User: What is the target?

Model: A winged helix-turn-helix transcriptional regulator from Actinomycetes, or possibly one domain of it.

User: Here is its sequence: MVVKSREREKKTDRVFFALSDATRRDIVTQTLDRERSVSELGRLYPISLTAVQKHVEVLVDARLVSKHRSGREQLVRGEIEQLRRAHQLLDGLEALWRARLERFEDVLSETTRRESE

And here is the starting minibinder, 94 residues long: GDEDEDEESEEDEEEKLEYLKELLKLLKEALDEMRKRREKGSDDPDSIGRNYIALYIIAYIMERILDQGPGSISAEDLEEMIEILKEILKADSS

A model of the two together, with the target as the first chain:
Amino acid sequence: MVVKSREREKKTDRVFFALSDATRRDIVTQTLDRERSVSELGRLYPISLTAVQKHVEVLVDARLVSKHRSGREQLVRGEIEQLRRAHQLLDGLEALWRARLERFEDVLSETTRRESE
Amino acid sequence: GDEDEDEESEEDEEEKLEYLKELLKLLKEALDEMRKRREKGSDDPDSIGRNYIALYIIAYIMERILDQGPGSISAEDLEEMIEILKEILKADSS
Repeated sequence: MVVKSREREKKTDRVFFALSDATRRDIVTQTLDRERSVSELGRLYPISLTAVQKHVEVLVDARLVSKHRSGREQLVRGEIEQLRRAHQLLDGLEALWRARLERFEDVLSETTRRESE
Repeated sequence: GDEDEDEESEEDEEEKLEYLKELLKLLKEALDEMRKRREKGSDDPDSIGRNYIALYIIAYIMERILDQGPGSISAEDLEEMIEILKEILKADSS
């Protein structure tokens, strides 16, 4: 249980953590159409350049953006294929939880019967 | 006494049951909103992120109820779960 569940949770946790912040979601959006430098991203948001760099690192760790050096700049590119994979994972997880709602309804039905008796 | 019978009156158990019914309703609504967002924008990071937030909260709540059992959850924790779900649903509708 823990080992295999932990690896699925690790992947879900990384994507969740990366996309739980509105600035990080916008960084992905701003880099899907074209690459942007970290310096350019730093000018888009009312936070320090260091904070933008940390956001980018979180996104790289989740594989939702990539970063590469071009001259003296670090260019950031949104990863459309990774977003599509995250979307596909949501399909499977939603189906899982809809099926589990039936069991939740069963738990409620059993609790209601005990109360009525 | 301080046993479970002594601490949980019939009113306390009925309160928990009402919270569980509300949770079920809100969980269904959250899953429905997730589906609506997915249908609108598969490449939209905001929609995907909001769906991951909702799913993580749904998973947490459902695992506690189904895996740990509703008897192990206080009425206060159930109320917190309800408020969290209401907040993510409110953000979707505004």

Where does it sit?

Model: Its first two helices and their connecting loop lie against a mostly helical site, which includes the target's Phe16, Leu19 and Arg25 and a long stretch from Ile80 to Leu108. Every structure and binding outcome here is a computational prediction, not a measurement.

User: With Leu27→Ile/Glu63→Ser, is binding tightened or loosened?

Model: Greatly loosened, by the look of the prediction. In the starting design, Leu27 in the first helix meets the target's Leu101, and Glu63 in the second rests against its Trp97. The candidate has no reliable placement, so neither substitution can be singled out.

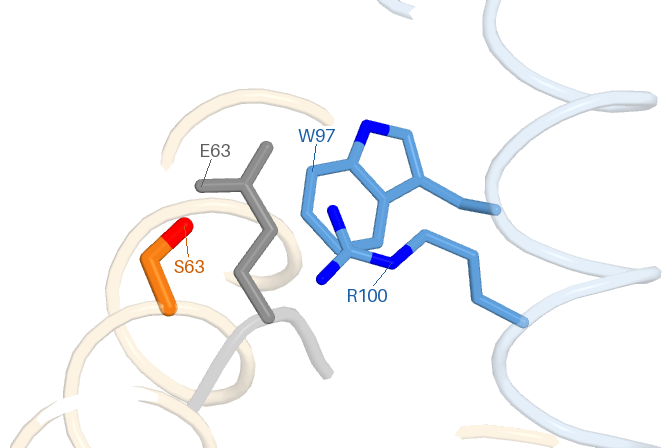
Glu63→Ser near the target's Trp97 and Arg100, with the old side chain gray, the new one orange and target residues blue. Only one of the repeated predictions is pictured each time, with dashes for its possible hydrogen bonds; the description keeps to bonds found in a majority of the models.

User: What's the likely effect of Leu24→Val/Tyr52→Trp?

Model: Likely no real change in binding. Valine keeps leucine's contacts with the target's Leu101, Phe104 and Glu105. In the second helix, tryptophan additionally reaches the target's Leu89 and Leu93 but lacks tyrosine's hydrogen bond to the Ala86 backbone, perhaps an even trade. The starting design remains the running best.

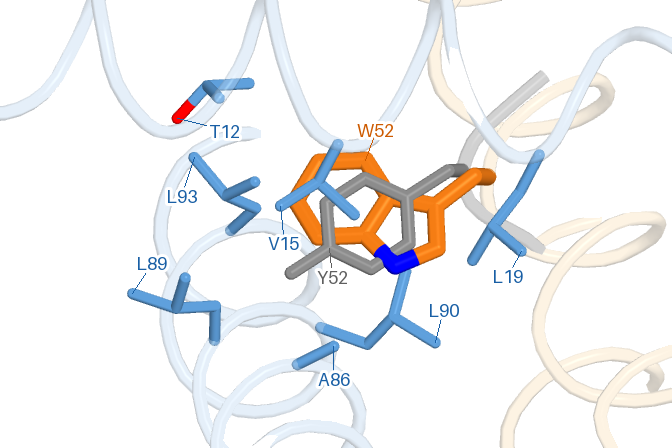
Tyr52→Trp among the target's Val15, Ala86, Leu89, Leu90 and Leu93.

User: Is binding enhanced by Asp43→Tyr?

Model: Yes, it is predicted to be. This loop aspartate touches the target's Ile80 and forms a salt bridge with Arg84. Tyrosine lies against both and His87 too, suggesting that a broad ring suits this patch better than a small charge. This becomes the running best.

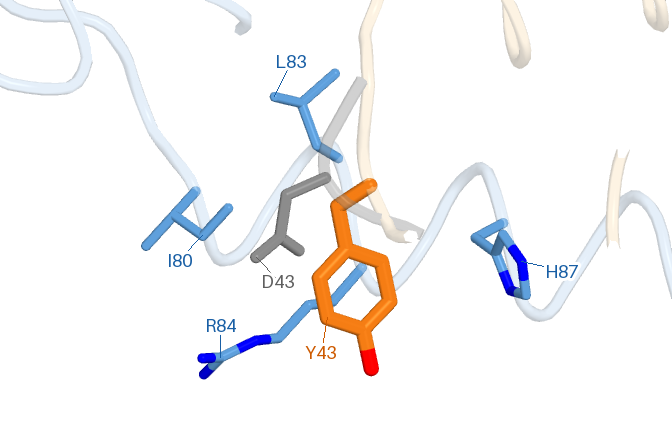
Asp43→Tyr beside the target's Ile80, Leu83, Arg84 and His87.

User: Does Leu20→Met/Leu31→Phe/Arg35→Pro tighten or loosen binding?

Model: It loosens it sharply in the prediction, leaving no dependable pose. In the running best, Leu20 touches the target's Leu108, Leu31 nestles against Trp97 and Arg98, and Arg35 pairs with Glu94. Proline removes that charge and may disrupt the first helix, though the other substitutions could contribute.

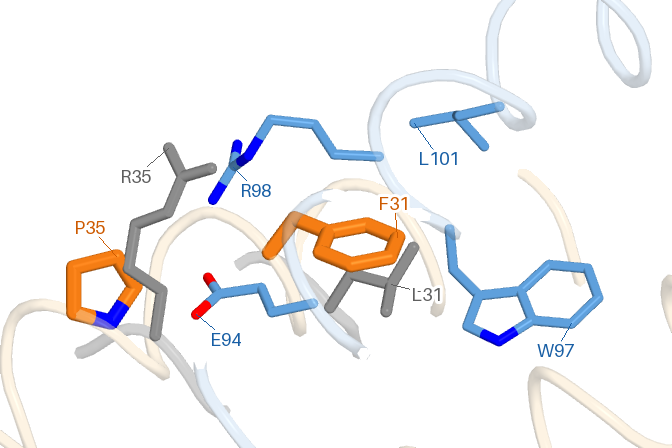
Leu31→Phe/Arg35→Pro facing the target's Glu94, Trp97, Arg98 and Leu101.

User: What's the likely effect of Leu24→Phe/Asn51→Ile?

Model: Likely a large loss in binding. Phenylalanine retains leucine's contacts with the target's Leu101 and Phe104 and adds Glu105, while isoleucine only grazes the target's Leu90, which asparagine rests against. The binder's Tyr56 also leaves the target's Phe16. These changes hardly explain so large a drop.

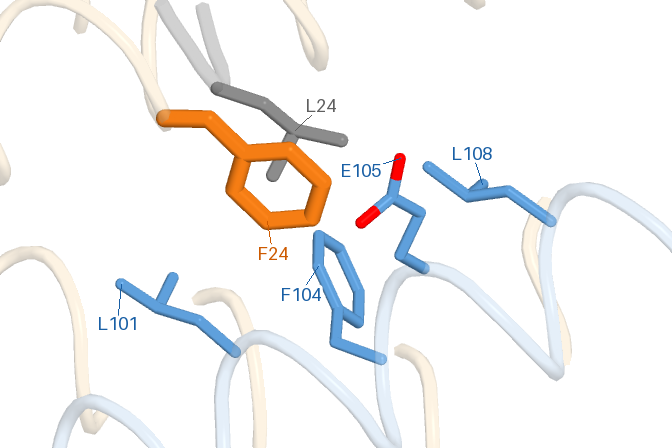
Leu24→Phe near the target's Leu101, Phe104 and Glu105, with the old binder laid onto the new pose.

User: Does Ile48→Leu/Met62→Leu enhance binding?

Model: Yes, according to the prediction. Both sit in the second helix. Leu48 keeps the target's Leu83 and Leu90 while trading Leu19 for Ala86 and His87. Leu62 adds the target's Phe104 to methionine's partners, Trp97 and Leu101. Leucine favors helices and may fit these largely nonpolar patches more snugly. The pair shares the credit and joins the running best.

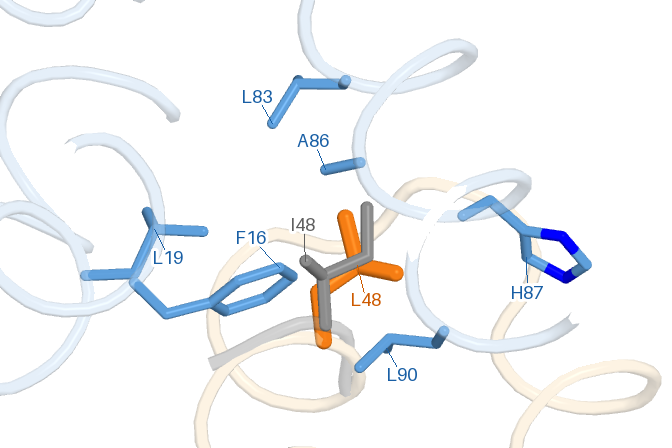
Ile48→Leu among the target's Leu19, Leu83, Ala86, His87 and Leu90.

User: With Glu13→Ile/Leu20→Met, is binding tighter or looser?

Model: Looser, as modelled. Isoleucine removes a like-charge encounter with the target's Glu115, and methionine keeps leucine's contacts with Phe104 and Leu108. Further along the first helix, however, the binder's Leu27 loses the target's Leu101 and Phe104, which may outweigh any electrostatic relief.

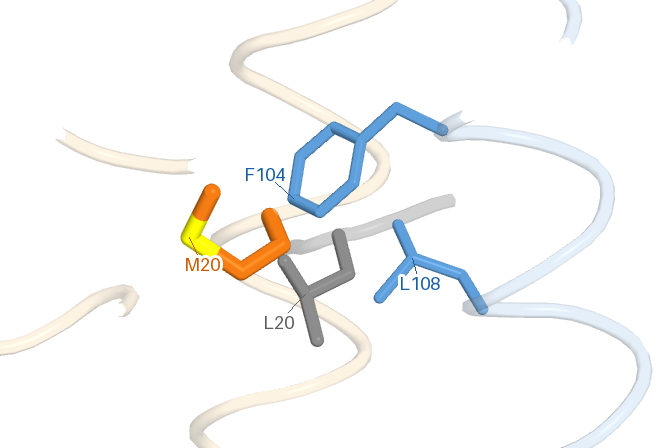
Leu20→Met beside the target's Phe104 and Leu108.

User: What would Leu17→Ser/Asp32→Glu likely do?

Model: Likely weaken binding a great deal. Position 17 only skims the target with either side chain. Asp32, though, has a salt bridge to the target's Arg98 that the longer glutamate fails to keep, and the binder's Arg35 loses its own to Glu94. Charge pairing here seems to depend on geometry, although serine might also destabilize the first helix.

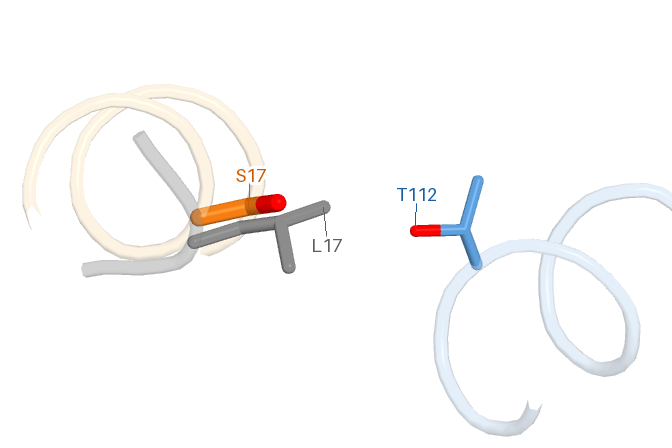
Leu17→Ser near the target's Thr112, with the old binder laid onto the new pose.

User: Is binding enhanced by Leu66→Glu?

Model: No, it is predicted to be much diminished. Leucine, late in the second helix, lies against the target's Arg100 and Phe104. Glutamate forms a salt bridge with Arg100 but gives up the aromatic ring. Covering that nonpolar surface appears to be worth more than the charge pair.

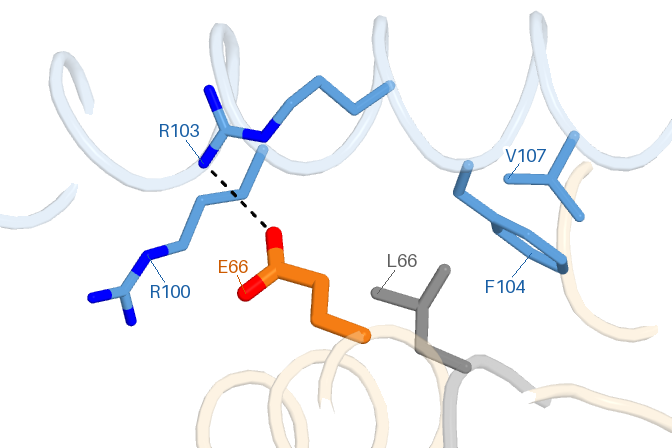
Leu66→Glu near the target's Arg100, Arg103, Phe104 and Val107.

User: Does Leu20→Ile/Glu63→Lys tighten or loosen the interaction?

Model: It loosens it severely, by the look of the model, with no trustworthy placement. In the running best, Leu20 touches the target's Phe104 and Leu108, and Glu63 pairs with Arg100. Lysine could repel that arginine, and isoleucine's branching might fit poorly, but their effects cannot be separated.

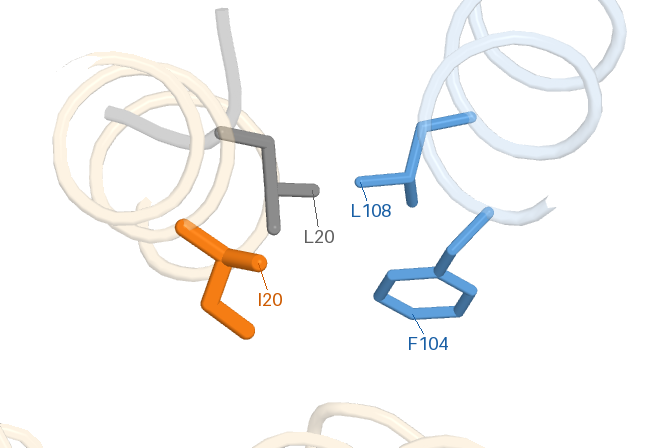
Leu20→Ile by the target's Phe104 and Leu108.

User: What's the likely effect of Leu23→Ile?

Model: Likely no real change in binding. This first-helix leucine has no consistent target contact, whereas isoleucine reaches the target's Phe104. That addition seems to count for little, and the running best keeps leucine.

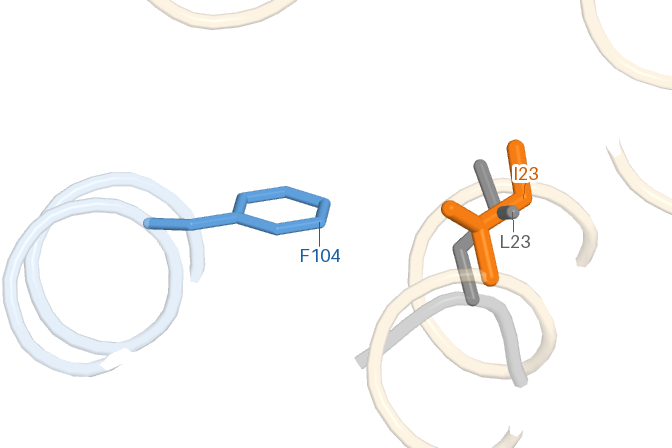
Leu23→Ile next to the target's Phe104.

User: Is binding enhanced by Arg38→Leu/Asn51→Ser/Leu66→Glu?

Model: No, the prediction has it diminished. Leu38, at the end of the first helix, keeps the target's His87 and Leu90 but forfeits arginine's salt bridges to Asp91 and Glu94. Ser51 still touches the target's Leu90, and Glu66 again abandons Phe104 while pairing with Arg100. Glu66 fares even worse alone, so it is the natural suspect.

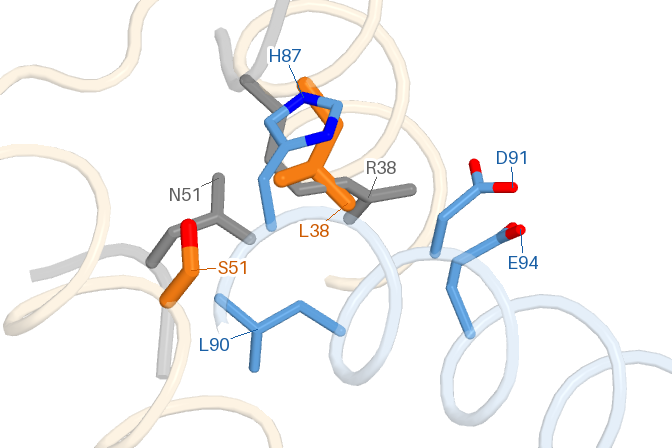
Arg38→Leu/Asn51→Ser around the target's His87, Leu90, Asp91 and Glu94.

User: With Leu23→His/Leu24→Ile/Gly49→Ser, is binding tightened or loosened?

Model: Loosened, the model suggests. Position 23 still has no lasting target contact, and Ile24 keeps leucine's partners. In the second helix, serine hydrogen-bonds to the backbone of the target's Leu19, which glycine only brushes. Yet the binder's Leu27 loses the target's Phe104 and Leu66 loses Arg100, so altered packing between the helices may be the cost.

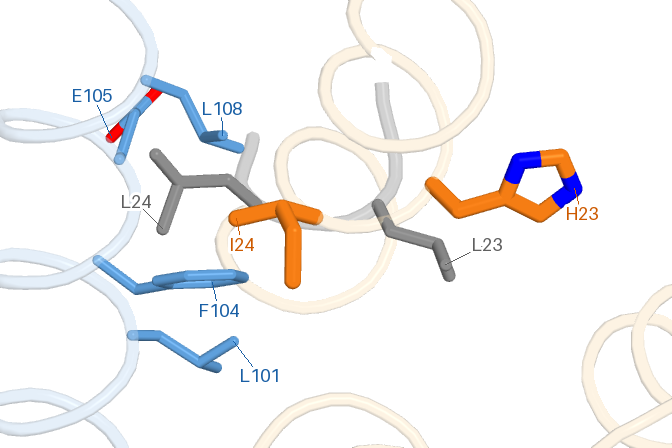
Leu23→His/Leu24→Ile near the target's Leu101, Phe104 and Glu105, with the old binder laid onto the new pose.

User: What's the likely effect of Tyr43→Arg/Pro45→Trp?

Model: Likely a large loss in binding. Arginine keeps none of tyrosine's hold on the target's Ile80, Leu83, Arg84 and His87, perhaps because Arg84 repels it. At the start of the second helix, proline tucks against the target's Arg25, Val28 and Leu83, whereas bulky tryptophan meets Leu32 and Asp33 instead. The whole binder shifts.

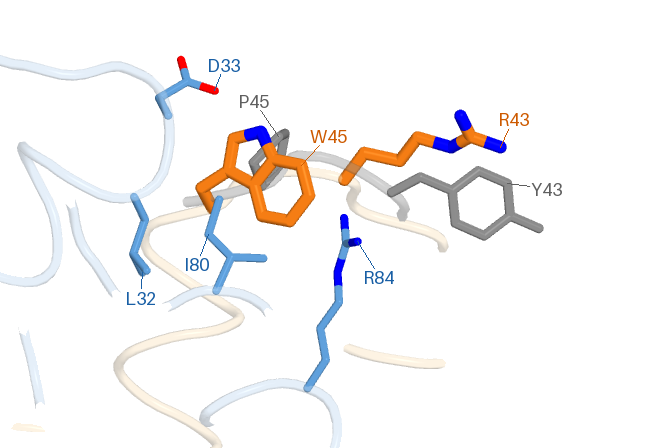
Tyr43→Arg/Pro45→Trp with the target's Leu32, Asp33, Ile80 and Arg84, and the old binder laid onto the new pose.

User: Does Tyr43→Trp/Glu63→Tyr enhance binding?

Model: No, predicted binding is greatly diminished. Tryptophan keeps most of tyrosine's partners but misses the target's Ile80, and Tyr63 gives up glutamate's salt bridge to Arg100. The binder's Arg38 also slips off the target's Leu90. Replacing Glu63 again accompanies a steep decline, though never as the only change.

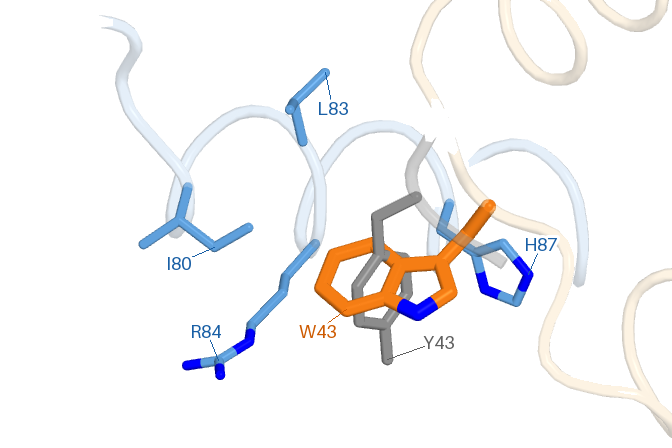
Tyr43→Trp beside the target's Ile80, Leu83, Arg84 and His87.

User: With Arg38→Leu/Ser42→Pro/Gly49→Phe, is binding tightened or loosened?

Model: Tightened, by the look of the prediction. Phenylalanine lies against the target's Leu19, Ser20 and Arg25, plausibly filling space that glycine leaves empty. In the loop, serine only brushes the target's His87, while proline settles against it and Arg84, as Tyr43's packing there recedes. Leu38 loses arginine's salt bridges but still touches the target's His87, Leu90, Asp91 and Glu94. None earns the credit alone, and all three enter the running best.

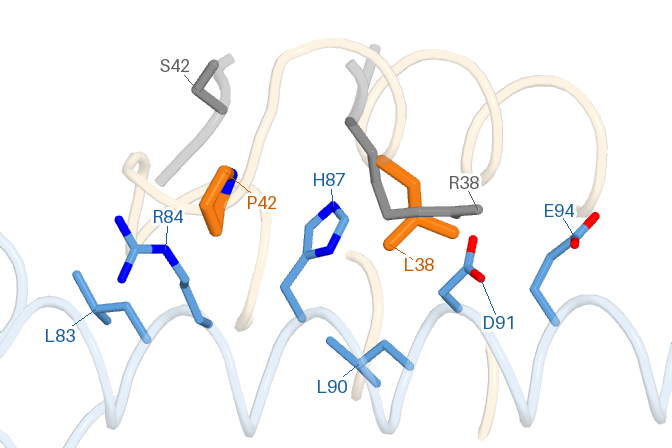
Arg38→Leu/Ser42→Pro along the target's Arg84, His87, Leu90, Asp91 and Glu94.

User: What's the likely effect of Leu27→Gln/Lys28→Arg/Asn51→Ser?

Model: Likely a loss in binding. Polar glutamine largely lets go of the target's Leu101, which leucine covers. Arginine keeps lysine's salt bridge to the target's Glu105 and adds Glu102, but approaches the like-charged Arg98. Position 51 only grazes the target's Leu90 either way. The lost nonpolar contact and the repulsion may outweigh the added charge pair.

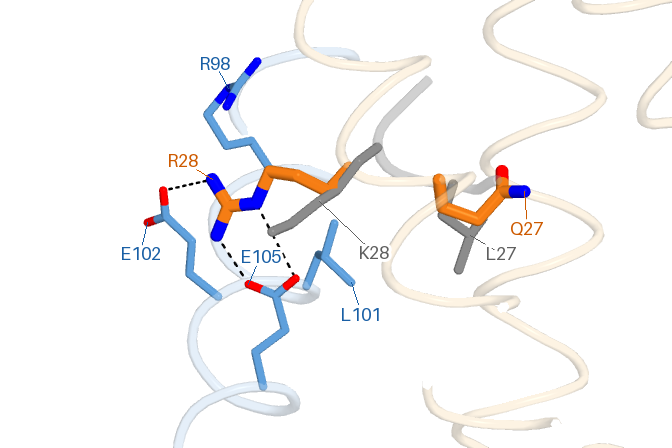
Leu27→Gln/Lys28→Arg facing the target's Arg98, Leu101, Glu102 and Glu105.

User: Which design is best overall?

Model: The one carrying Arg38→Leu/Ser42→Pro/Asp43→Tyr/Ile48→Leu/Gly49→Phe/Met62→Leu. It is predicted to bind far better than the starting design, with a confidently modelled interface.

Its sequence is: GDEDEDEESEEDEEEKLEYLKELLKLLKEALDEMRKRLEKGPYDPDSLFRNYIALYIIAYILERILDQGPGSISAEDLEEMIEILKEILKADSS

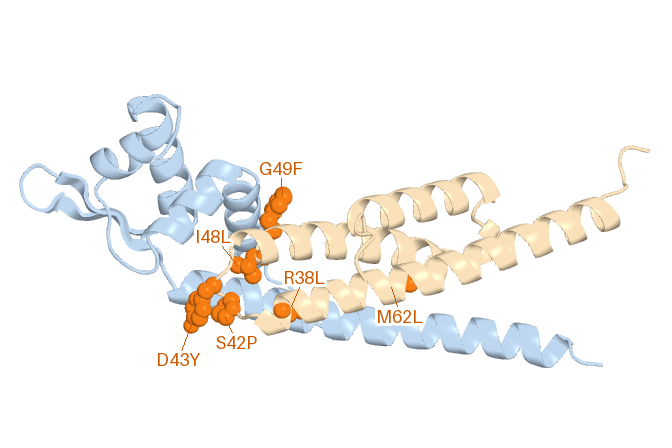
The whole final complex, with the target pale blue, the binder pale orange and side chains that differ from the start as orange spheres.

User: So what does this target want from a binder?

Model: The predictions favor nonpolar cover along the target's Trp97, Leu101 and Phe104, supplied by the binder's leucines at 20, 24, 27, 31, 62 and 66. Around the target's Ile80 to Leu90, they favor the binder's Tyr43, together with Leu38, Pro42 and Leu48. The binder's compact Pro45 and aromatic Phe49 meet the target near Arg25, and its Tyr52 rests on Phe16.

Salt bridges flank this surface, linking the binder's Lys28, Asp32, Arg35 and Asp46 to the target's Glu105, Arg98, Glu94 and Arg25, respectively. Glu63 also looks worth keeping.

The clearest thing to avoid is trading nonpolar contact for a charge pair at binder position 66. More tentatively, since these substitutions come in groups, the predictions disfavor a polar residue at 27, a longer acid at 32, proline at 35, a positive charge at 43 or 63, and a bulky ring at 24 or 45.